Scientist: The starting design is a 70-residue minibinder against an ATP-dependent endonuclease from Nocardioides.

The target sequence is: MRVVLVEGASDRAAVEVLARRLGAGPLEVVVLHGITNLRARLRDQTTGPDGVRLLHDAAESAHVERVLADAGPSAGEVRRFVCDADLEDELIRAVGVPAVLGIVEAQGERTAYDRMAQQPAQRDRTEHQRLRRWLGARSGHKLTYAALLAEAVPLDAVPAPLRDLLTDPDAGAAADPG

The starting binder is: DDPSESYNYAEIFKRLIKYLLRKSRGQPPEEREEARQRMRRALAYFVENGTEEQRERIYRIYDELIEENQ

Computed backbone of the complex, before any changes:
Amino acid sequence: MRVVLVEGASDRAAVEVLARRLGAGPLEVVVLHGITNLRARLRDQTTGPDGVRLLHDAAESAHVERVLADAGPSAGEVRRFVCDADLEDELIRAVGVPAVLGIVEAQGERTAYDRMAQQPAQRDRTEHQRLRRWLGARSGHKLTYAALLAEAVPLDAVPAPLRDLLTDPDAGAAADPG
Amino acid sequence: DDPSESYNYAEIFKRLIKYLLRKSRGQPPEEREEARQRMRRALAYFVENGTEEQRERIYRIYDELIEENQ
């Protein structure tokens, strides 16, 4: 059983959808409810022979590395999979702005989106940036759209951190000097 | 015109419609009607914003999926 640690419920939703679509083996997705809870979770996590996988944003790397260094060998093996900006950014880029706007339209939310997009703070941004803001704009948007984008993305366009998280071999498969 | 991008646009539409049909299966009539409205809004958008080639693919996809799920 592969254990995957994610920061929030929207990350779990996307990971579970893509795990099903990619035919990934059995996995348990555990929500940290914030990267600051990583230390406590690693202390309580029983590490099996497969180790633990962690999905996080690049901006959190320094914090994650400090937590892992402080925990030392007793934390077991933790493999990191890193989104450049965040999961939403990865999914919007993979699906593409025109099609994401189509999902907003399907949700019946285009008028509300347009109203937010016309705000002065949003006018100088790209449509991609406005869509990222939209996903965070209301309670439940992150969860709903993460699932929809993960469902809609073509399998050959799945973002690398998510694909690798779900398809990379378990511990011990890497690093044969050829 | 990138063939890979043109294919992905219609494929995303297809997956969206399949998802909406799946979520509505076995639901009460009001939830099934909401799913139909969402699918109609998706169709209208993807048709209006697609190239001529994409529009043809989108109509074919929609007709096939709706017929298969009647």

How does it sit on the target?

Colleague: Every structure and binding effect here is a prediction, with no measurement behind it. Two binder helices make the contacts. On the first, N8, E11 and I12 gather around the target's P154, L16 rests on the target's I103, and R15, Y19 and R22 reach the target's E151. On the second, R38, R41, Y45 and F46 lie along the target's helix from P98 to A106.

Scientist: With that as the baseline, could the binder mutation E11->R boost binding?

Colleague: No, predicted binding stays about level. Arginine keeps the glutamate's contact with the target's P154 and adds a salt bridge to the target's D156. That pair may be too exposed to water to be worth much. The baseline keeps E11.

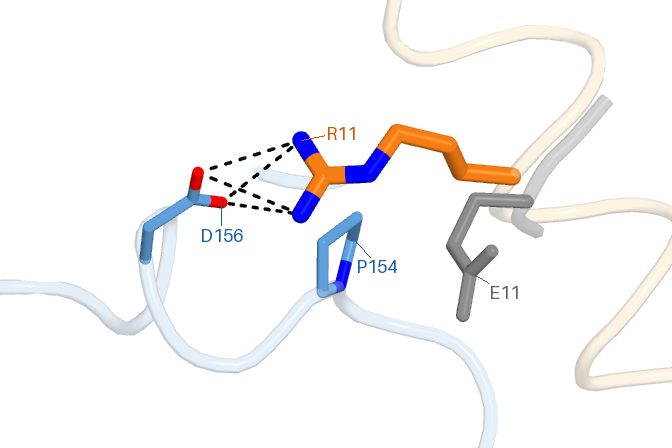
E11->R near the target's P154 and D156, with the old side chain gray, the new one orange and target residues blue. Dashes in these pictures mark polar contacts in a single prediction; a bond that most other predictions lack is treated as absent in the text.

Scientist: Is R15->W favourable or unfavourable?

Colleague: Strongly unfavourable, by prediction. R15 hydrogen-bonds to the backbone of the target's E151, though it sits near the like-charged target R21. Tryptophan gives up that bond and lies against the target's I103, L148, E151 and A152. The binder shifts, and its R22 loses a salt bridge to the target's E151. The ring seems too bulky for the original fit.

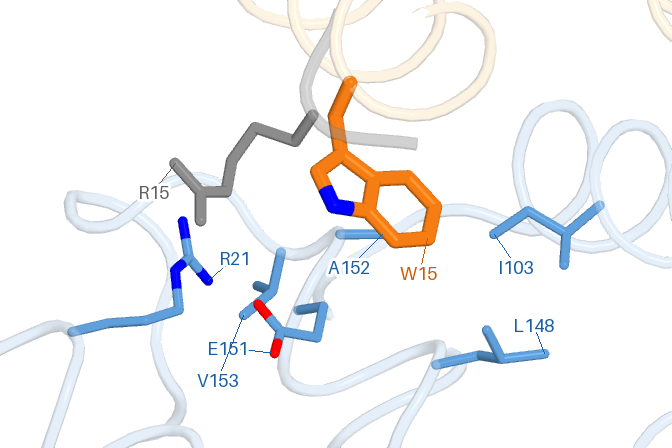
R15->W with the target's R21, I103, L148, E151 and A152.

Scientist: Imagine a candidate with R15->T + R22->K + R41->V + F46->R. How would its affinity compare?

Colleague: Predicted affinity is lower, and the binder docks differently. T15 now hydrogen-bonds to the target's Q107, K22 pairs with the target's E105, and R46 takes over the salt bridge to the target's E151. V41 only grazes the target's R20, far from the backbone that R41 held. No single mutation can be blamed for the rearrangement.

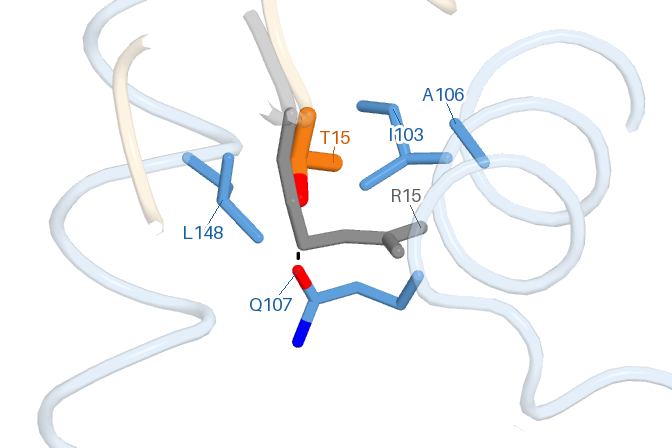
R15->T with the target's I103, A106, Q107 and L148, the old binder laid onto the new pose.

Scientist: How does binding shift, if at all, with L16->N?

Colleague: It shifts sharply downward in the prediction. Leucine nestles against the target's I103, whereas asparagine merely brushes that residue and the target's A106 and L148. A polar amide probably pays to shed water here and gets little back from such nonpolar neighbours.

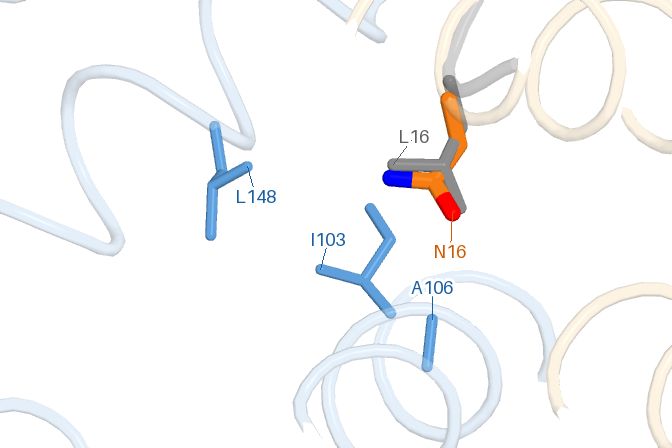
L16->N with the target's I103, A106 and L148.

Scientist: Could N8->G + R15->V + Y19->F + R38->S strengthen binding?

Colleague: No, it is expected to weaken binding greatly. The original residues touch the target at P154, A152, L148 and A106, respectively, so changes reach across the interface. This candidate has no reliable docked arrangement, leaving no new contacts to explain the loss.

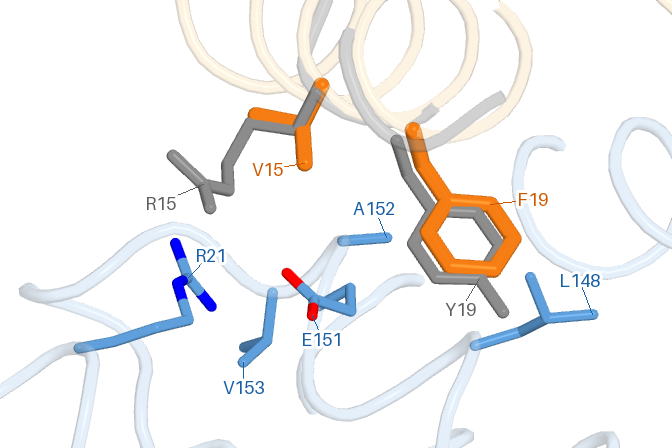
R15->V and Y19->F with the target's R21, L148, E151 and A152.

Scientist: Does R38->V help or hurt?

Colleague: It is predicted to hurt. Both side chains touch the target's A106, so the contacts don't explain the difference. Valine is shorter and less suited to a helix, and either could matter.

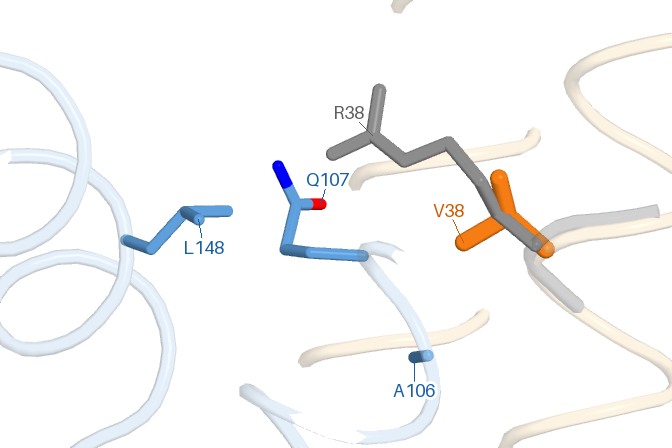
R38->V with the target's A106, Q107 and L148.

Scientist: Suppose the only difference from the baseline is Y19->R. Where does affinity land?

Colleague: Lower, as modelled. Arginine lies against the target's L148 and E151 as tyrosine does, but forms no salt bridge with that glutamate. The binder's R41 also loses its packing against the target's A106. A flexible, charged chain may cover this patch less well than a ring.

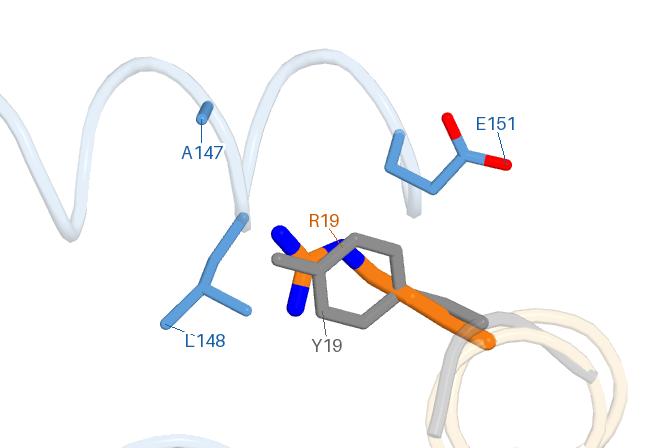
Y19->R with the target's A147, L148 and E151.

Scientist: Which way does binding move with N8->L + Y19->I + Y45->F + F46->Y?

Colleague: Far downward, according to the prediction. L8 still meets the target's P154, but I19 trades the target's L148 for A152. Without its hydroxyl, F45 loses the hydrogen bond to the backbone of the target's P98, while Y46 gains one to the backbone of the target's A99. The binder's R41 also loses packing on the target's E105 and A106. The losses seem to outweigh the gains, though I can't separate the mutations.

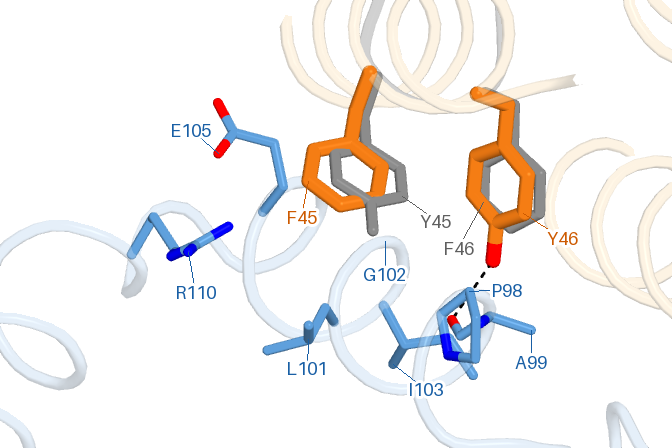
Y45->F and F46->Y with the target's P98, A99, L101, G102 and E105.

Scientist: Might L16->D improve binding?

Colleague: No, it is predicted to reduce binding severely, and no convincing bound pose emerges. Leucine's partner is the target's I103, which offers a carboxylate no compensation for leaving water. Together with the asparagine result, this suggests the position needs a hydrophobic side chain.

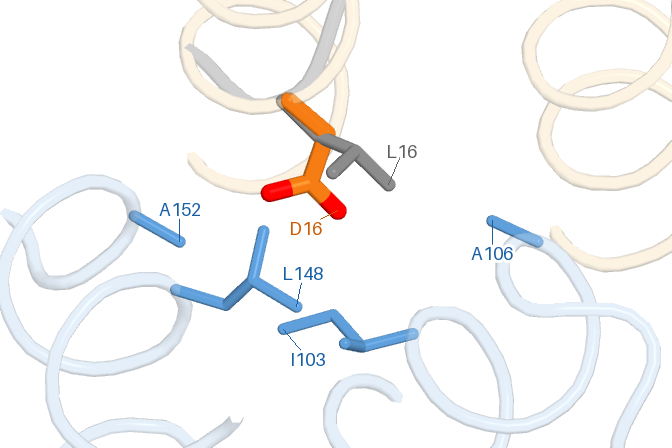
L16->D with the target's I103, A106, L148 and A152, the variant laid onto the earlier design's pose.

Scientist: Would you call R15->N favourable or unfavourable?

Colleague: Favourable in the prediction, so this becomes the baseline. Asparagine stays against the target's A152 and hydrogen-bonds to its backbone, replacing arginine's bond to the target's E151. The positive charge beside the target's R21 is gone too. Tryptophan also removes that charge yet fares badly, so I infer that a compact side chain able to bond to the backbone matters as well.

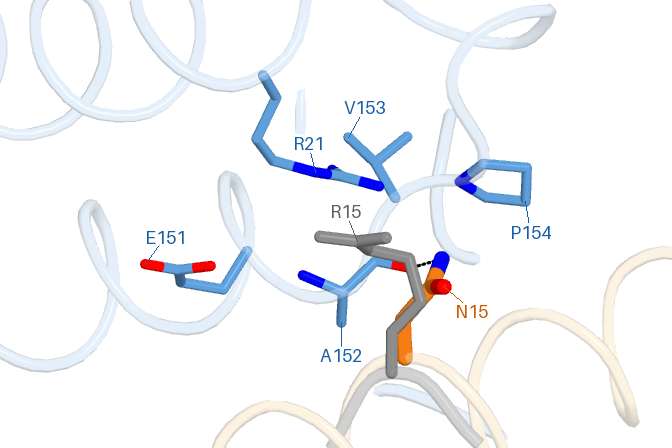
R15->N with the target's R21, E151, A152 and V153.

Scientist: Picture that new baseline with just K23->R. How does affinity compare?

Colleague: Computed affinity is roughly unchanged. Neither residue makes a lasting contact with the target, and the charge is the same, so little difference makes sense. K23 stays.

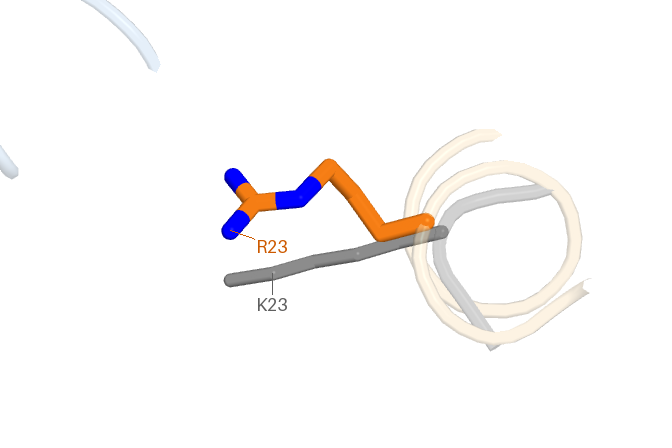
K23->R, with no target residue close enough to be drawn.

Scientist: Can you tell me what I12->Y does to binding?

Colleague: Predicted binding drops a long way. Isoleucine sits among the target's V95, A99 and P154. Tyrosine keeps those, reaches the target's V153, and hydrogen-bonds to the target backbone at A94 and V95. The added contacts don't explain the drop, though the large ring may crowd a spot suited to something smaller.

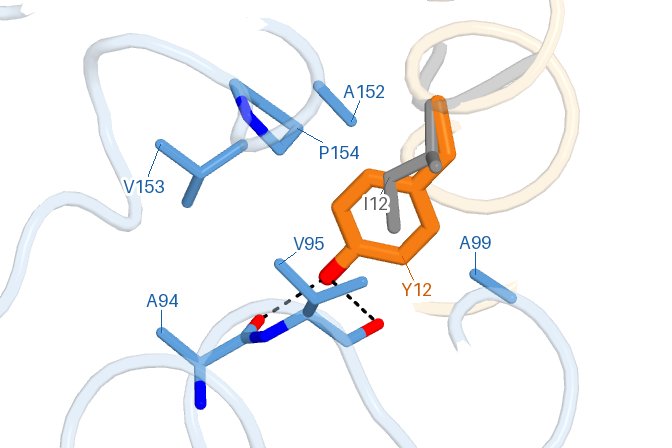
I12->Y with the target's A94, V95, A99, V153 and P154.

Scientist: Could N8->I + I12->T + L20->F + R38->K boost binding?

Colleague: Yes, it is predicted to, and all four mutations enter the baseline. Where N8 touches just the target's P154, I8 also covers the target's V95 and A157. The smaller T12 leaves V95 and P154 and sits against the target's A99 and A152. F20 reaches the target's A106, where L20 has no steady contact. K38 stays on A106 and adds a hydrogen bond to the target's Q107, while the binder's unchanged Y7 gains one to the target's D156. Wider nonpolar coverage is a plausible reason, but no mutation earns the credit alone.

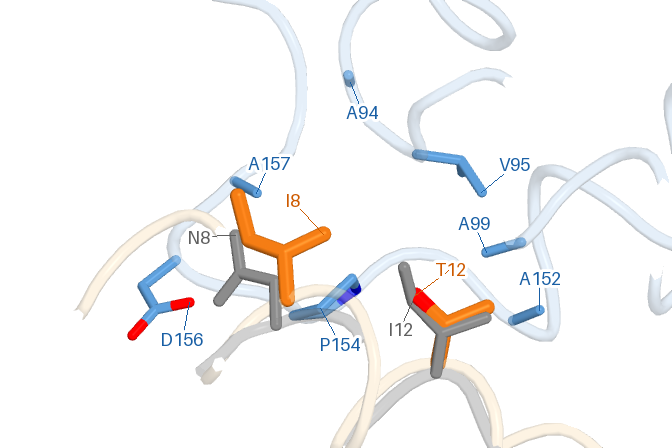
I12->T and N8->I with the target's V95, A99, A152, P154 and A157.

Scientist: Is Y9->K + L16->Q + R22->V + R41->K good or bad for binding?

Colleague: Very bad, by prediction, with no trustworthy pose to inspect. In the baseline, Y9 touches the target's P98, L16 its I103 and R22 its E151, while R41 bonds to its backbone at E105 and A106. Another polar residue at binder position 16 is a reasonable suspect, but the other mutations could contribute.

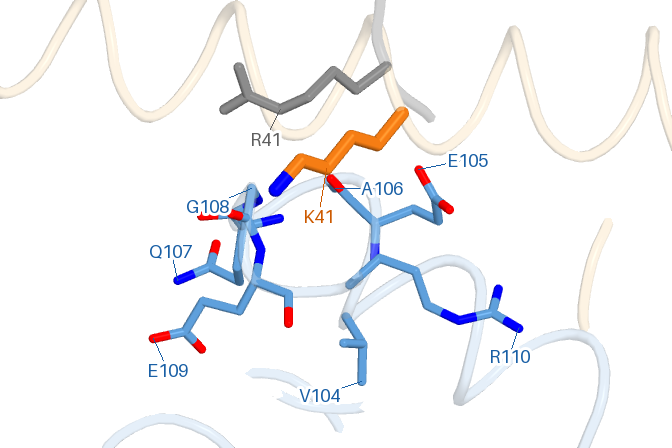
R41->K with the target's E105, A106 and G108, the variant laid onto the earlier design's pose.

Scientist: Take a version with Y7->R + T12->V + Y19->L + R22->E. How would its affinity compare?

Colleague: It is expected to be comparable, so the baseline stands. R7 replaces tyrosine's hydrogen bond to the target's D156 with a salt bridge, and V12 adds contact with the target's V95 and P154. L19 keeps the target's E151 but loses its L148. E22 lets go of the target, shedding both the salt bridge to E151 and the like-charge encounter with R20. Gains and losses may cancel.

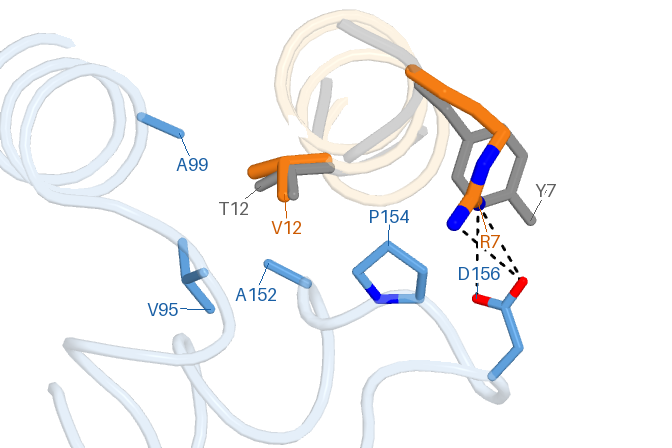
T12->V and Y7->R with the target's V95, A99, A152, P154 and D156.

Scientist: Does binding shift with R41->E?

Colleague: It shifts downward in the model. Arginine hydrogen-bonds to the target backbone at E105 and A106 and lies against the target's G108. Glutamate cannot donate those bonds, and it brings a negative charge close to the target's E105. Both effects probably count against it.

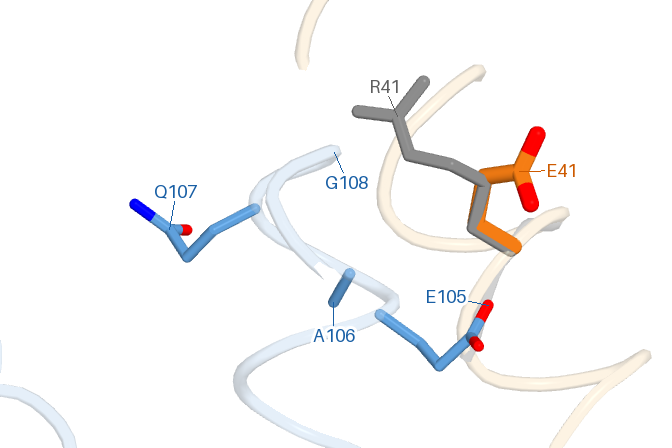
R41->E with the target's E105, A106, Q107 and G108.

Scientist: Could E11->K + F20->H + Y45->M + F46->V tighten binding?

Colleague: No, predicted binding is much weaker, and the candidate finds no dependable placement. It replaces the rings that cover the target's helix: F20 on A106, Y45 from P98 to E105, and F46 on A99 and G102. Losing that coverage seems a likelier cause than the charge reversal at binder position 11, which is tolerated with arginine, but that is an inference.

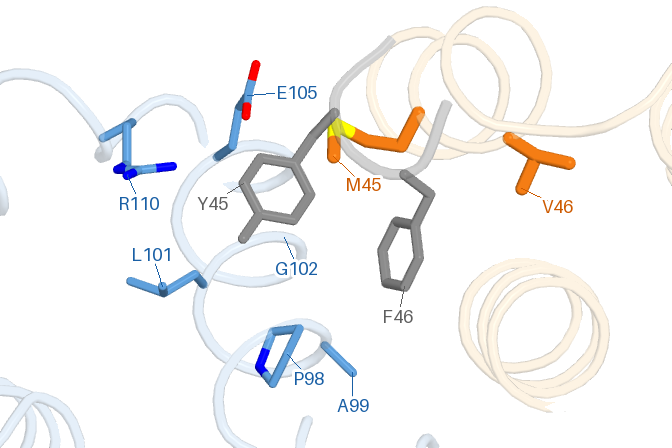
Y45->M and F46->V with the target's P98, A99, L101, G102 and E105.

Scientist: And is F46->E favourable or unfavourable?

Colleague: Strongly unfavourable, as computed. Phenylalanine lies over the target's A99 and G102, whose small size leaves room for a ring. Glutamate makes no persistent contact, presumably preferring water. Elsewhere, the binder's I8 slips off the target's V95 and A157, and K38 loses its bond to the target's Q107.

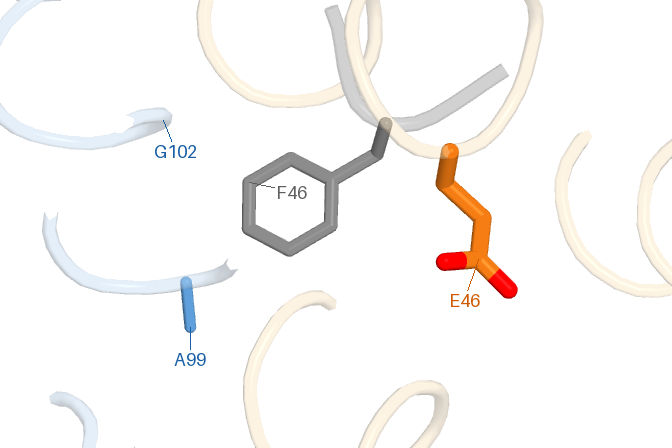
F46->E with the target's A99 and G102.

Scientist: Which design comes out best overall?

Colleague: The one carrying N8->I + I12->T + R15->N + L20->F + R38->K. It is predicted to bind better than the start, and its interface is modelled with confidence.

Its sequence is: DDPSESYIYAETFKNLIKYFLRKSRGQPPEEREEARQKMRRALAYFVENGTEEQRERIYRIYDELIEENQ

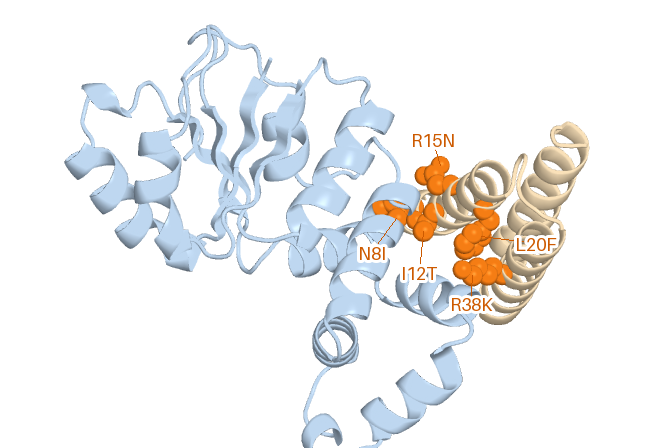
The whole final complex, with the target pale blue, the binder pale orange and the side chains that differ from the start as orange spheres.

Scientist: So what does this target want from a binder?

Colleague: The predictions favour a nonpolar centre with well-placed hydrogen bonds around it. Binder position 16 wants a hydrophobic side chain against the target's I103, and position 46 a nonpolar ring over the target's A99 and G102. At binder position 15 they favour a compact, neutral asparagine, which in the final design bonds to the target backbone at A152 and V153. Position 12 suits a modest side chain such as isoleucine, threonine or valine.

Around that centre, they favour the binder's R41 donating hydrogen bonds to the target backbone at E105 and A106, tyrosine over arginine at position 19, and a long basic residue at 38. The binder's I8, F20 and Y45 add coverage, though none is tested alone.

They argue against polar or acidic residues at binder position 16, glutamate at 41 or 46, valine at 38, and bulky rings at 12 or 15. An extra salt bridge to the target's D156 brings no clear predicted gain, and added hydrogen bonds don't guarantee one either.